Minibinder variants against a bacterial antibiotic biosynthesis monooxygenase family protein

Target, an antibiotic biosynthesis monooxygenase family protein: MANQSGVDSVRVYRLDKFIVPHTAREEFLARVKSIHSLLKTQPGFIQDFLLEQPIDERHFSLATLVEWQDQRSIAAARAEVKAEYDKTGFNPQQAMERLGITMELGNYTSVR

Starting binder, 68 residues: SYKLSEKEKKEIEEFKEEIRKMIIKLYFYLSENKGDDEDEKKVKKEVEELLDKLMKIYIDLSEILKNN

Predicted starting complex, target first:
């Protein structure tokens, strides 16, 4: 039995922020779009937003926001993404380091 | 570590798809039934527990496929 001692249906929002060199733009966006296509098929996916903001001559900021039904659905999606990375031999940490991308990852719930 | 045949992999993928469909139907039930009285709250709680179980199975099936 799940140990959710009360409410398990609180919407969860995944907000990831990246600082991306312009030289890495095409490669990074292709990866992000591919992953978000996978996310759209996962049970509990609600919607996503891919957002950008200029910073300077060398970098731009990318924010990805995904709305999930609850904690269990985002956990399953994370497992599916990891499985896809393992299947293709993709190491996200090495790729981010190679491309010069820094990131801030986070799960949020709505302010009441 | 265990290697799956192509037939076994297909059967597991089909089973995973059926689990996905069940999860989606249960999320739809929750969206249509807000559950204000005690009987509805009990059913809603049982649906939430079933979702937890199905999602764990879904993850496990993904792990099996990943290792093959």
């Amino acid at each position: 039995m799940a140990n959710q001692s009360g409410v398990d249906s609180v919407r969860v929002y995944r907000l990831d922020k990246f600082i991306v060199p312009h030289t890495a733009r095409e490669e990074f966006l292709a990866r992000v779009k591919s992953i978000h296509s996978l996310l759209k098929t996962q049970p509990g996916f609600i919607q996503d937003f891919l957002l950008e903001q200029p910073i300077d001559e060398r970098h731009f900021s990318l924010a990805t926001l995904v709305e999930w039904q609850d904690q269990r659905s985002i956990a399953a999606a994370r497992a599916e993404v990891k499985a896809e990375y393992d299947k293709t031999g993709f190491n996200p940490q090495q790729a981010m380091e190679r491309l010069g991308i820094t990131m801030e990852l986070g799960n949020y719930t709505s302010v009441r | 570590s265990y290697k799956l045949s192509e037939k076994e992999k297909k059967e597991i993928e089909e089973f995973k798809e059926e689990i996905r469909k069940m999860i989606i139907k249960l999320y739809f039930y929750l969206s249509e039934n807000k559950g204000d009285d005690e009987d509805e709250k009990k059913v809603k709680k049982e649906v939430e527990e079933l979702l937890d179980k199905l999602m764990k199975i879904y993850i496990d099936l993904s792990e099996i496929l990943k290792n093959n």

The site combines target loops around D8, P43 and D70 with a helical stretch from R72 to D86. On the binder's first helix, R20, I23 and Y27 lie along target T41 to G44, Y27 also reaches target Q69 and D70, and K16 pairs with target E80. The binder's second helix follows the helical stretch, from E48 and D52 at target R72 to K66 at target D86.

All structures and binding outcomes here are computed predictions rather than measurements. Each mutant carries one binder mutation and is compared with the running best, initially the starting design.

E to R at position 49 is expected to weaken the complex with the target. Binder E49, on the second helix, has no lasting target contact, and the mutant cannot be placed reliably, so contacts do not explain the loss. The starting design remains the running best.

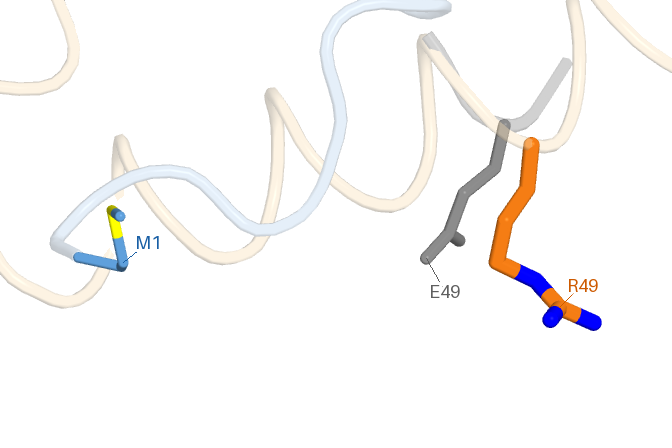
E to R at position 49 with target M1, showing the old side chain in gray, the new one in orange and the target residue in blue. These views use one predicted model apiece and draw its polar contacts as dashes; the text counts only contacts that most of the models share.

If the binder is given K to R at position 44, it is predicted to bind better. Binder K44, on the second helix, makes no consistent contact, while arginine just reaches target V7 and D8. Binder E48 gains contact with target V7 and a hydrogen bond to target S9, and binder D52 no longer sits near the like charge of target D8. Arginine may help settle this acidic region, and it is carried forward.

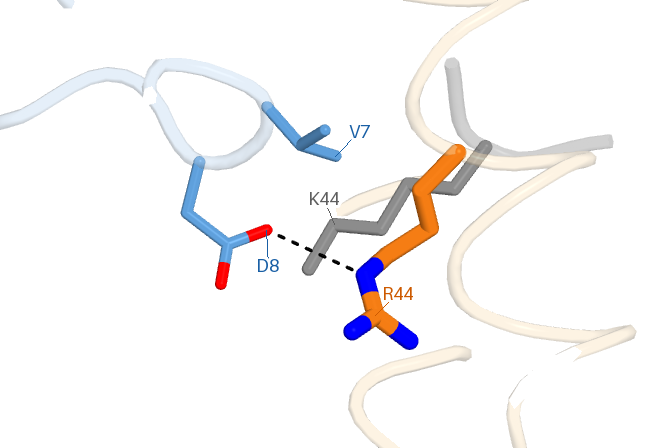
K to R at position 44, with target V7 and D8.

The predicted binding verdict for K to Y at position 16: worsened. On the first helix, a salt bridge to target E80 becomes a hydrogen bond. Binder I24 gains contact with target P43, while binder E48 loses target V7. A neutral hydroxyl is probably a poorer partner for the carboxylate than a positive charge, and K16 stays.

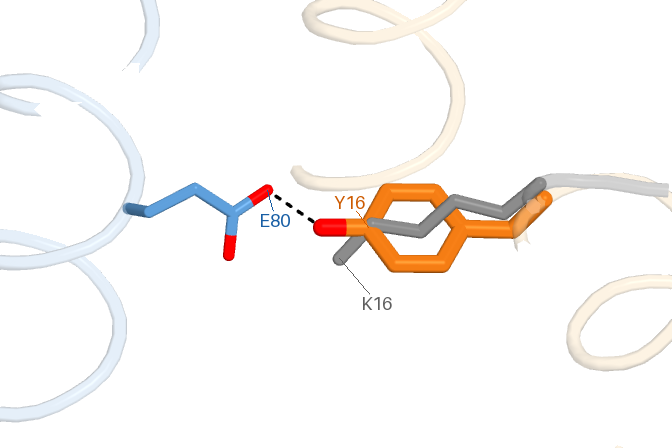
K to Y at position 16, with target E80.

Introduce S to I at position 62 and the result is a large improvement in predicted binding. Serine on the second helix hydrogen bonds to target E80, whereas isoleucine rests against target A79 and E80. Binder I24 and Y27 gain contact with target P43 and S73 respectively, and the backbone of binder E48 bonds to target R72. Binder E48 loses target V7, and binder Y58 its bond to target Q42. This alanine-rich surface seems to reward nonpolar cover, and I62 joins the running best.

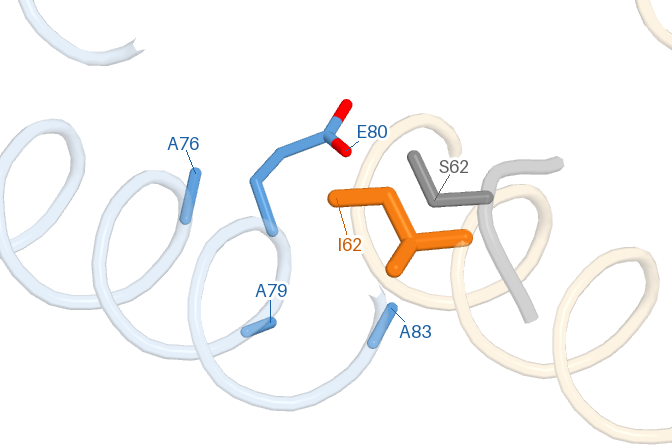
S to I at position 62, with target A76, A79, E80 and A83.

R to E at position 20 is expected to weaken the complex greatly. Binder R20, on the first helix, donates a hydrogen bond to the backbone of target T41 and lies against target P43. The mutant has no dependable pose, plausibly because glutamate is shorter and cannot donate that bond. R20 is kept.

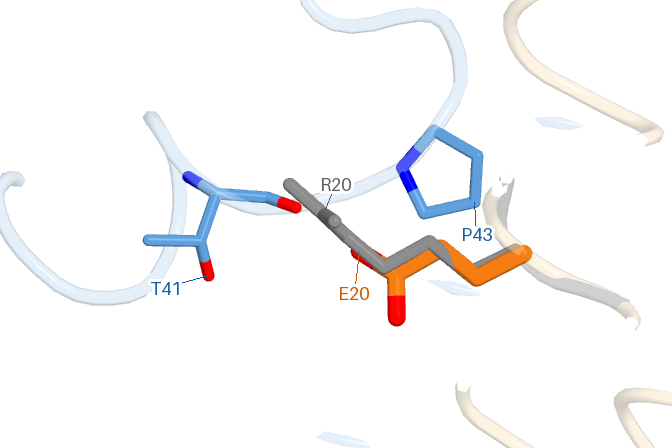
R to E at position 20, with the mutant laid onto the earlier pose beside target T41 and P43.

Given M to Y at position 55, the binder is predicted to bind better. Both side chains reach from the second helix to target R72, S73 and A76, but tyrosine adds a hydrogen bond to the backbone of target P43. That link appears to outweigh the loss of binder I24's contact with target P43, binder Y27's with target S73, and a bond from binder Y58 to target E80. Y55 is carried forward.

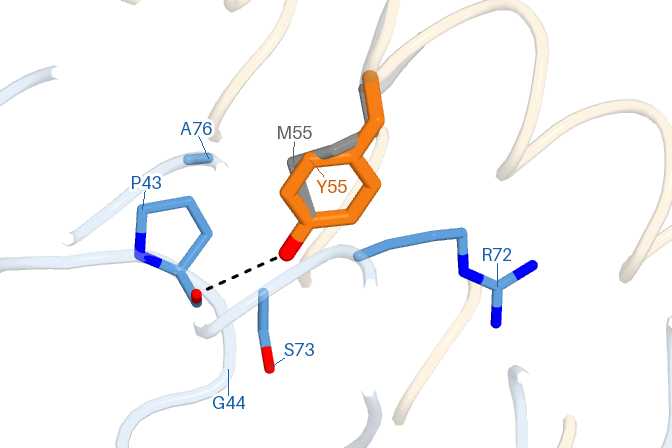
M to Y at position 55, with target P43, G44, R72, S73 and A76.

The computed verdict on I to V at position 19 is much worse binding. Neither residue holds a target contact from this first-helix position, yet the pose shifts. Direct contacts offer no explanation, though the missing methyl group may support packing within the binder. I19 stays.

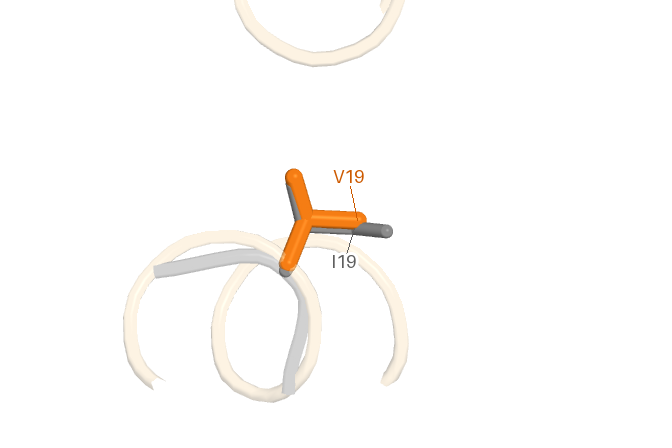
I to V at position 19, with no target residue near enough to draw.

Introduce Y to G at position 58 and predicted binding declines steeply. Binder Y58, on the second helix, spans target P43 and A76. Glycine reaches neither, and the binder takes a different pose. Lost packing and glycine's tendency to loosen helices may both contribute, and the mutation is dropped.

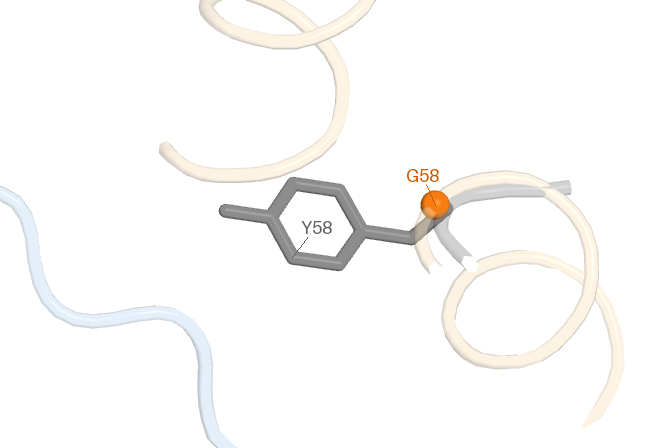
Y to G at position 58, with the old binder laid onto the new pose and no target residue near enough to draw.

D to L at position 52 is expected to leave the complex far weaker. Binder D52, on the second helix, forms a salt bridge with target R72. Leucine cannot, and in a different pose it only grazes target L105. The charge pair probably helps fix the binder's position, and D52 is retained.

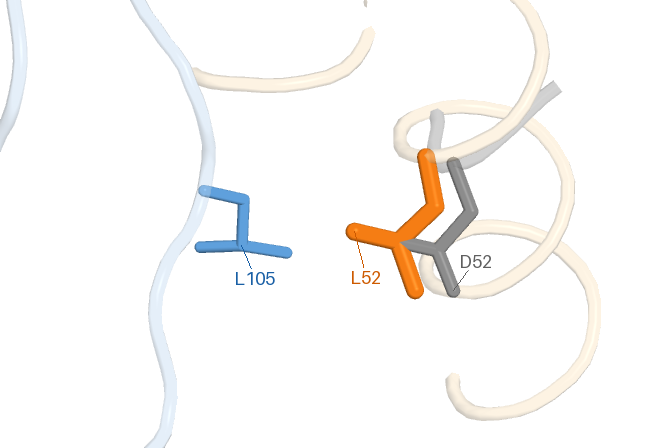
D to L at position 52, with target L105 and the old binder laid onto the new pose.

If the binder receives F to K at position 28, it is predicted to bind better. Neither side chain at this first-helix position keeps in touch with the target, so the contacts leave the gain unexplained. Lysine may simply suit the binder's own surface better. K28 enters the running best.

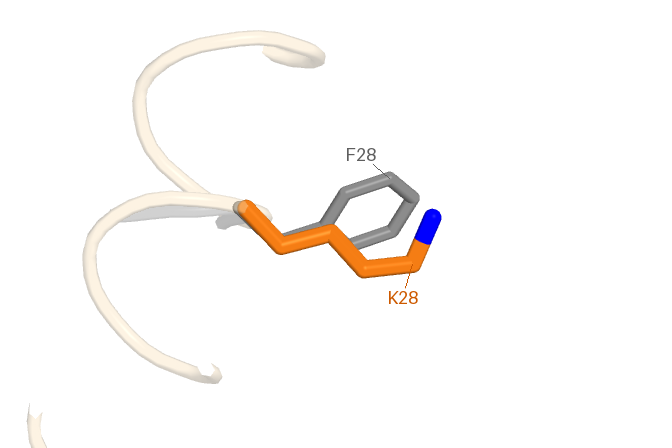
F to K at position 28, with no target residue near enough to draw.

For L to F at position 51, the modelled binding verdict is much worse. Binder L51, on the second helix, leans on target R72. Phenylalanine touches target A75 and A76 as well, but in a different pose, which suggests that the ring does not fit the original arrangement. L51 stays.

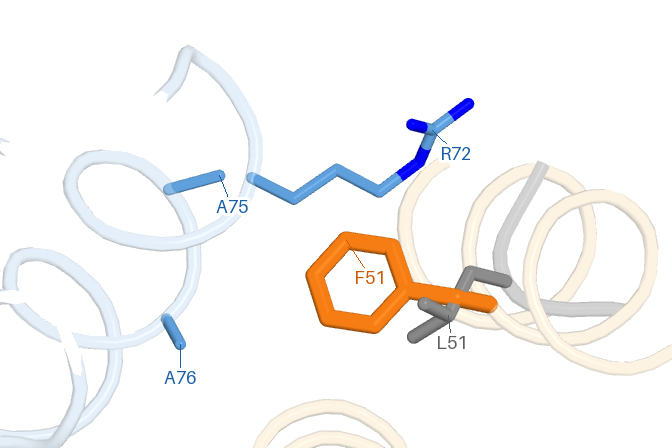
L to F at position 51, with target R72, A75 and A76 and the old binder laid onto the new pose.

Introduce K to Q at position 16 and what follows is a decline in predicted binding. The salt bridge with target E80 disappears, and glutamine finds no regular partner. Together with the tyrosine mutant, this points to the positive charge as the useful feature. K16 is kept.

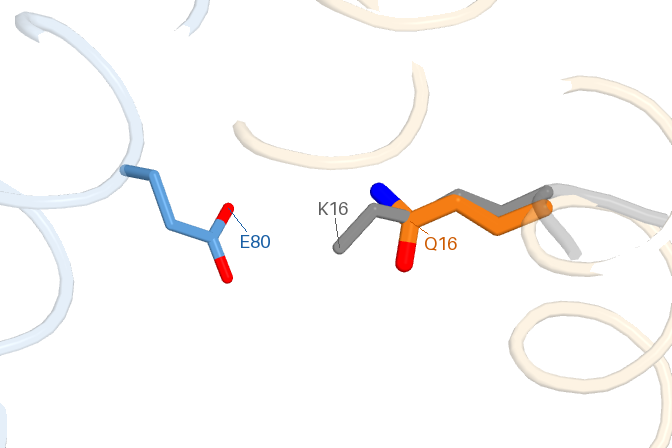
K to Q at position 16, with target E80.

I to S at position 62 is expected to weaken the complex sharply. This reversal restores the hydrogen bond to target E80 but gives up packing against target A79 and E80. The preference for isoleucine therefore holds with binder Y55 and K28 present, and I62 remains.

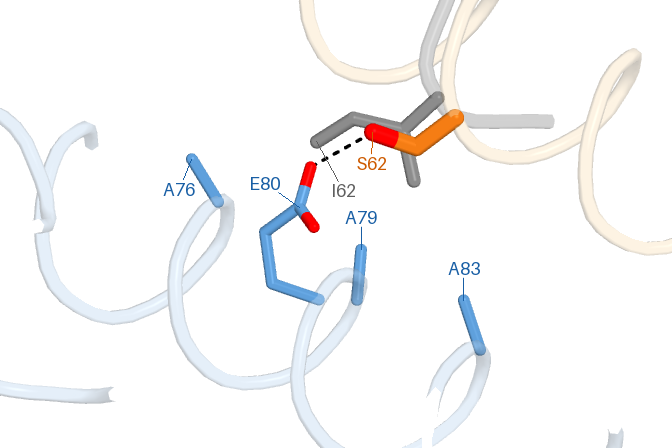
I to S at position 62, with target A76, A79, E80 and A83.

With L to W at position 51, the binder is predicted to bind far worse. Tryptophan keeps leucine's contact with target R72 and adds target A75, but the binder sits differently. As with phenylalanine, a bulky aromatic seems too much for this space, and L51 is retained.

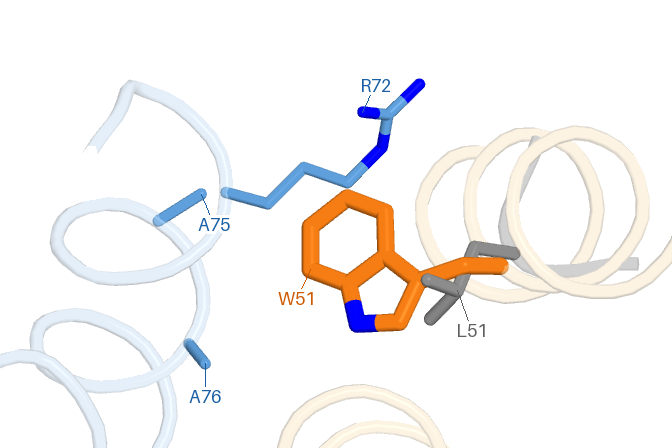
L to W at position 51, with target R72, A75 and A76 and the old binder laid onto the new pose.

The predicted binding verdict for I to F at position 23: about steady. Both residues cover target P43 from the first helix, although the mutant loses the bond from binder Y55 to that proline's backbone. An aromatic ring against proline may make up the difference. The running best keeps I23.

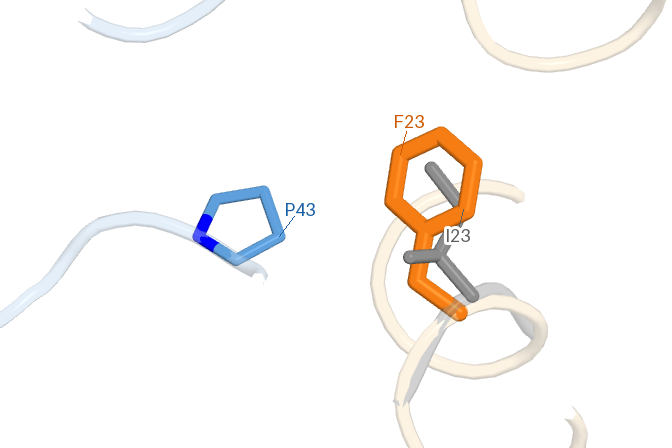
I to F at position 23, with target P43.

Introduce R to M at position 20 and computed binding falls a long way. Methionine still touches target P43 but cannot bond to the backbone of target T41. The pose shifts, and binder E48 moves away from target D8 and loses its hydrogen bonds to target S9 and R72. Packing alone apparently cannot replace arginine's polar tip, so R20 stays.

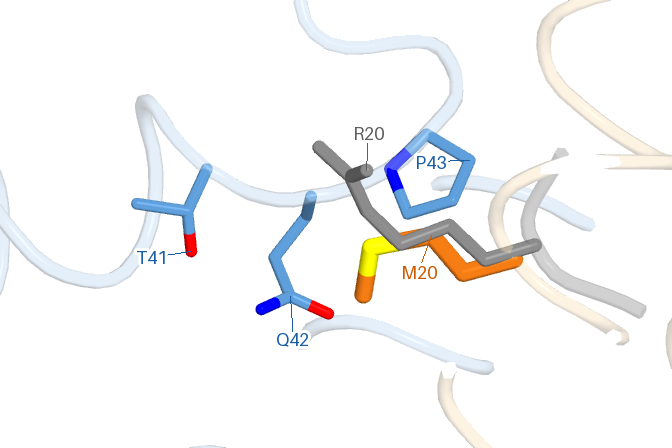
R to M at position 20, with target T41, Q42 and P43.

Y to L at position 58 is expected to leave the complex about as strong as before. Where tyrosine meets target P43 and A76, leucine only brushes A76. Binder R20 gains a hydrogen bond to target Q42, and binder K45 meets target G6. Set beside glycine, this suggests that a sizeable, helix-compatible side chain matters more than the ring itself. Y58 is kept.

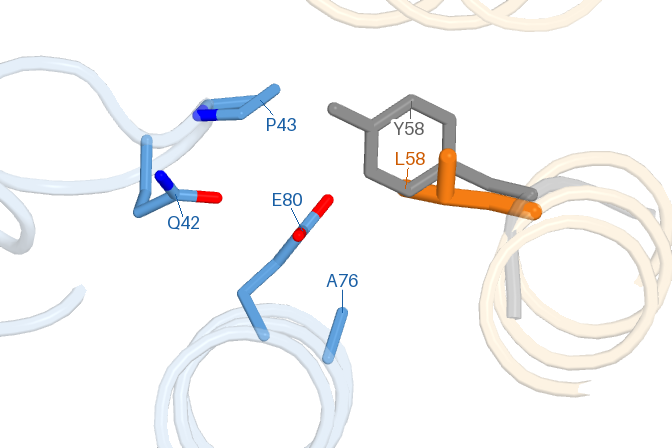
Y to L at position 58, with target Q42, P43, A76 and E80.

If the binder is given D to E at position 52, it is predicted to bind much worse. Aspartate pairs with target R72, while the glutamate mutant yields no trustworthy pose despite having the same charge. With leucine also faring badly, both charge and length probably matter. D52 stays.

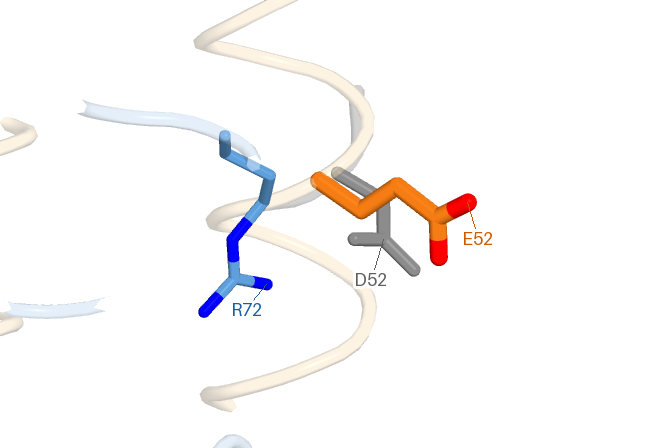
D to E at position 52, with the mutant laid onto the earlier pose beside target R72.

The overall best design: SYKLSEKEKKEIEEFKEEIRKMIIKLYKYLSENKGDDEDEKKVRKEVEELLDKLYKIYIDLIEILKNN

It carries F to K at position 28, K to R at position 44, M to Y at position 55 and S to I at position 62. It is predicted to bind far better than the start, with a confidently modelled interface in which binder R44 forms a salt bridge with target D8.

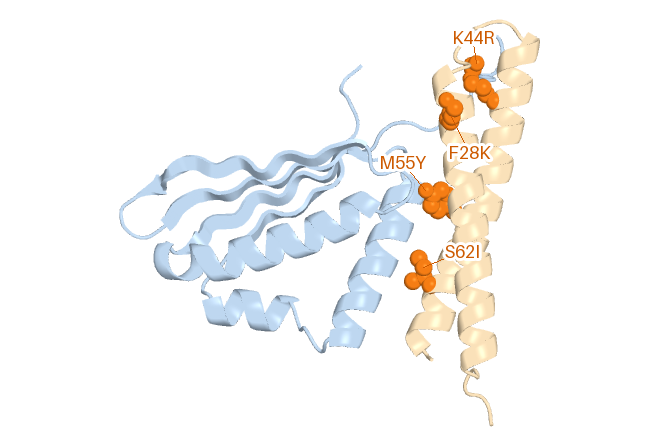
The final complex, with the target in pale blue, the binder in pale orange and side chains that differ from the start as orange spheres.

The predictions favor a binder that covers target P43 and the alanine-rich helix with well-fitted side chains. On the binder, that means isoleucine over serine at 62, against target A79 and E80, and tyrosine at 55, which lies on the target helix while bonding to the neighboring loop. Binder position 23 accepts isoleucine or phenylalanine, and 58 accepts tyrosine or leucine, while 51 does best with leucine against target R72.

Around this center, they favor specific polar partners: binder R20 for the backbone of target T41, binder D52 for target R72, binder K16 for target E80 and binder R44 for target D8. Binder I19, K28 and E49 are also preferred, despite lacking direct contacts. The binder changes they disfavor are neutral residues at 16, loss of arginine at 20, large aromatics at 51, glycine at 58, and even such conservative swaps as valine at 19 or glutamate at 52.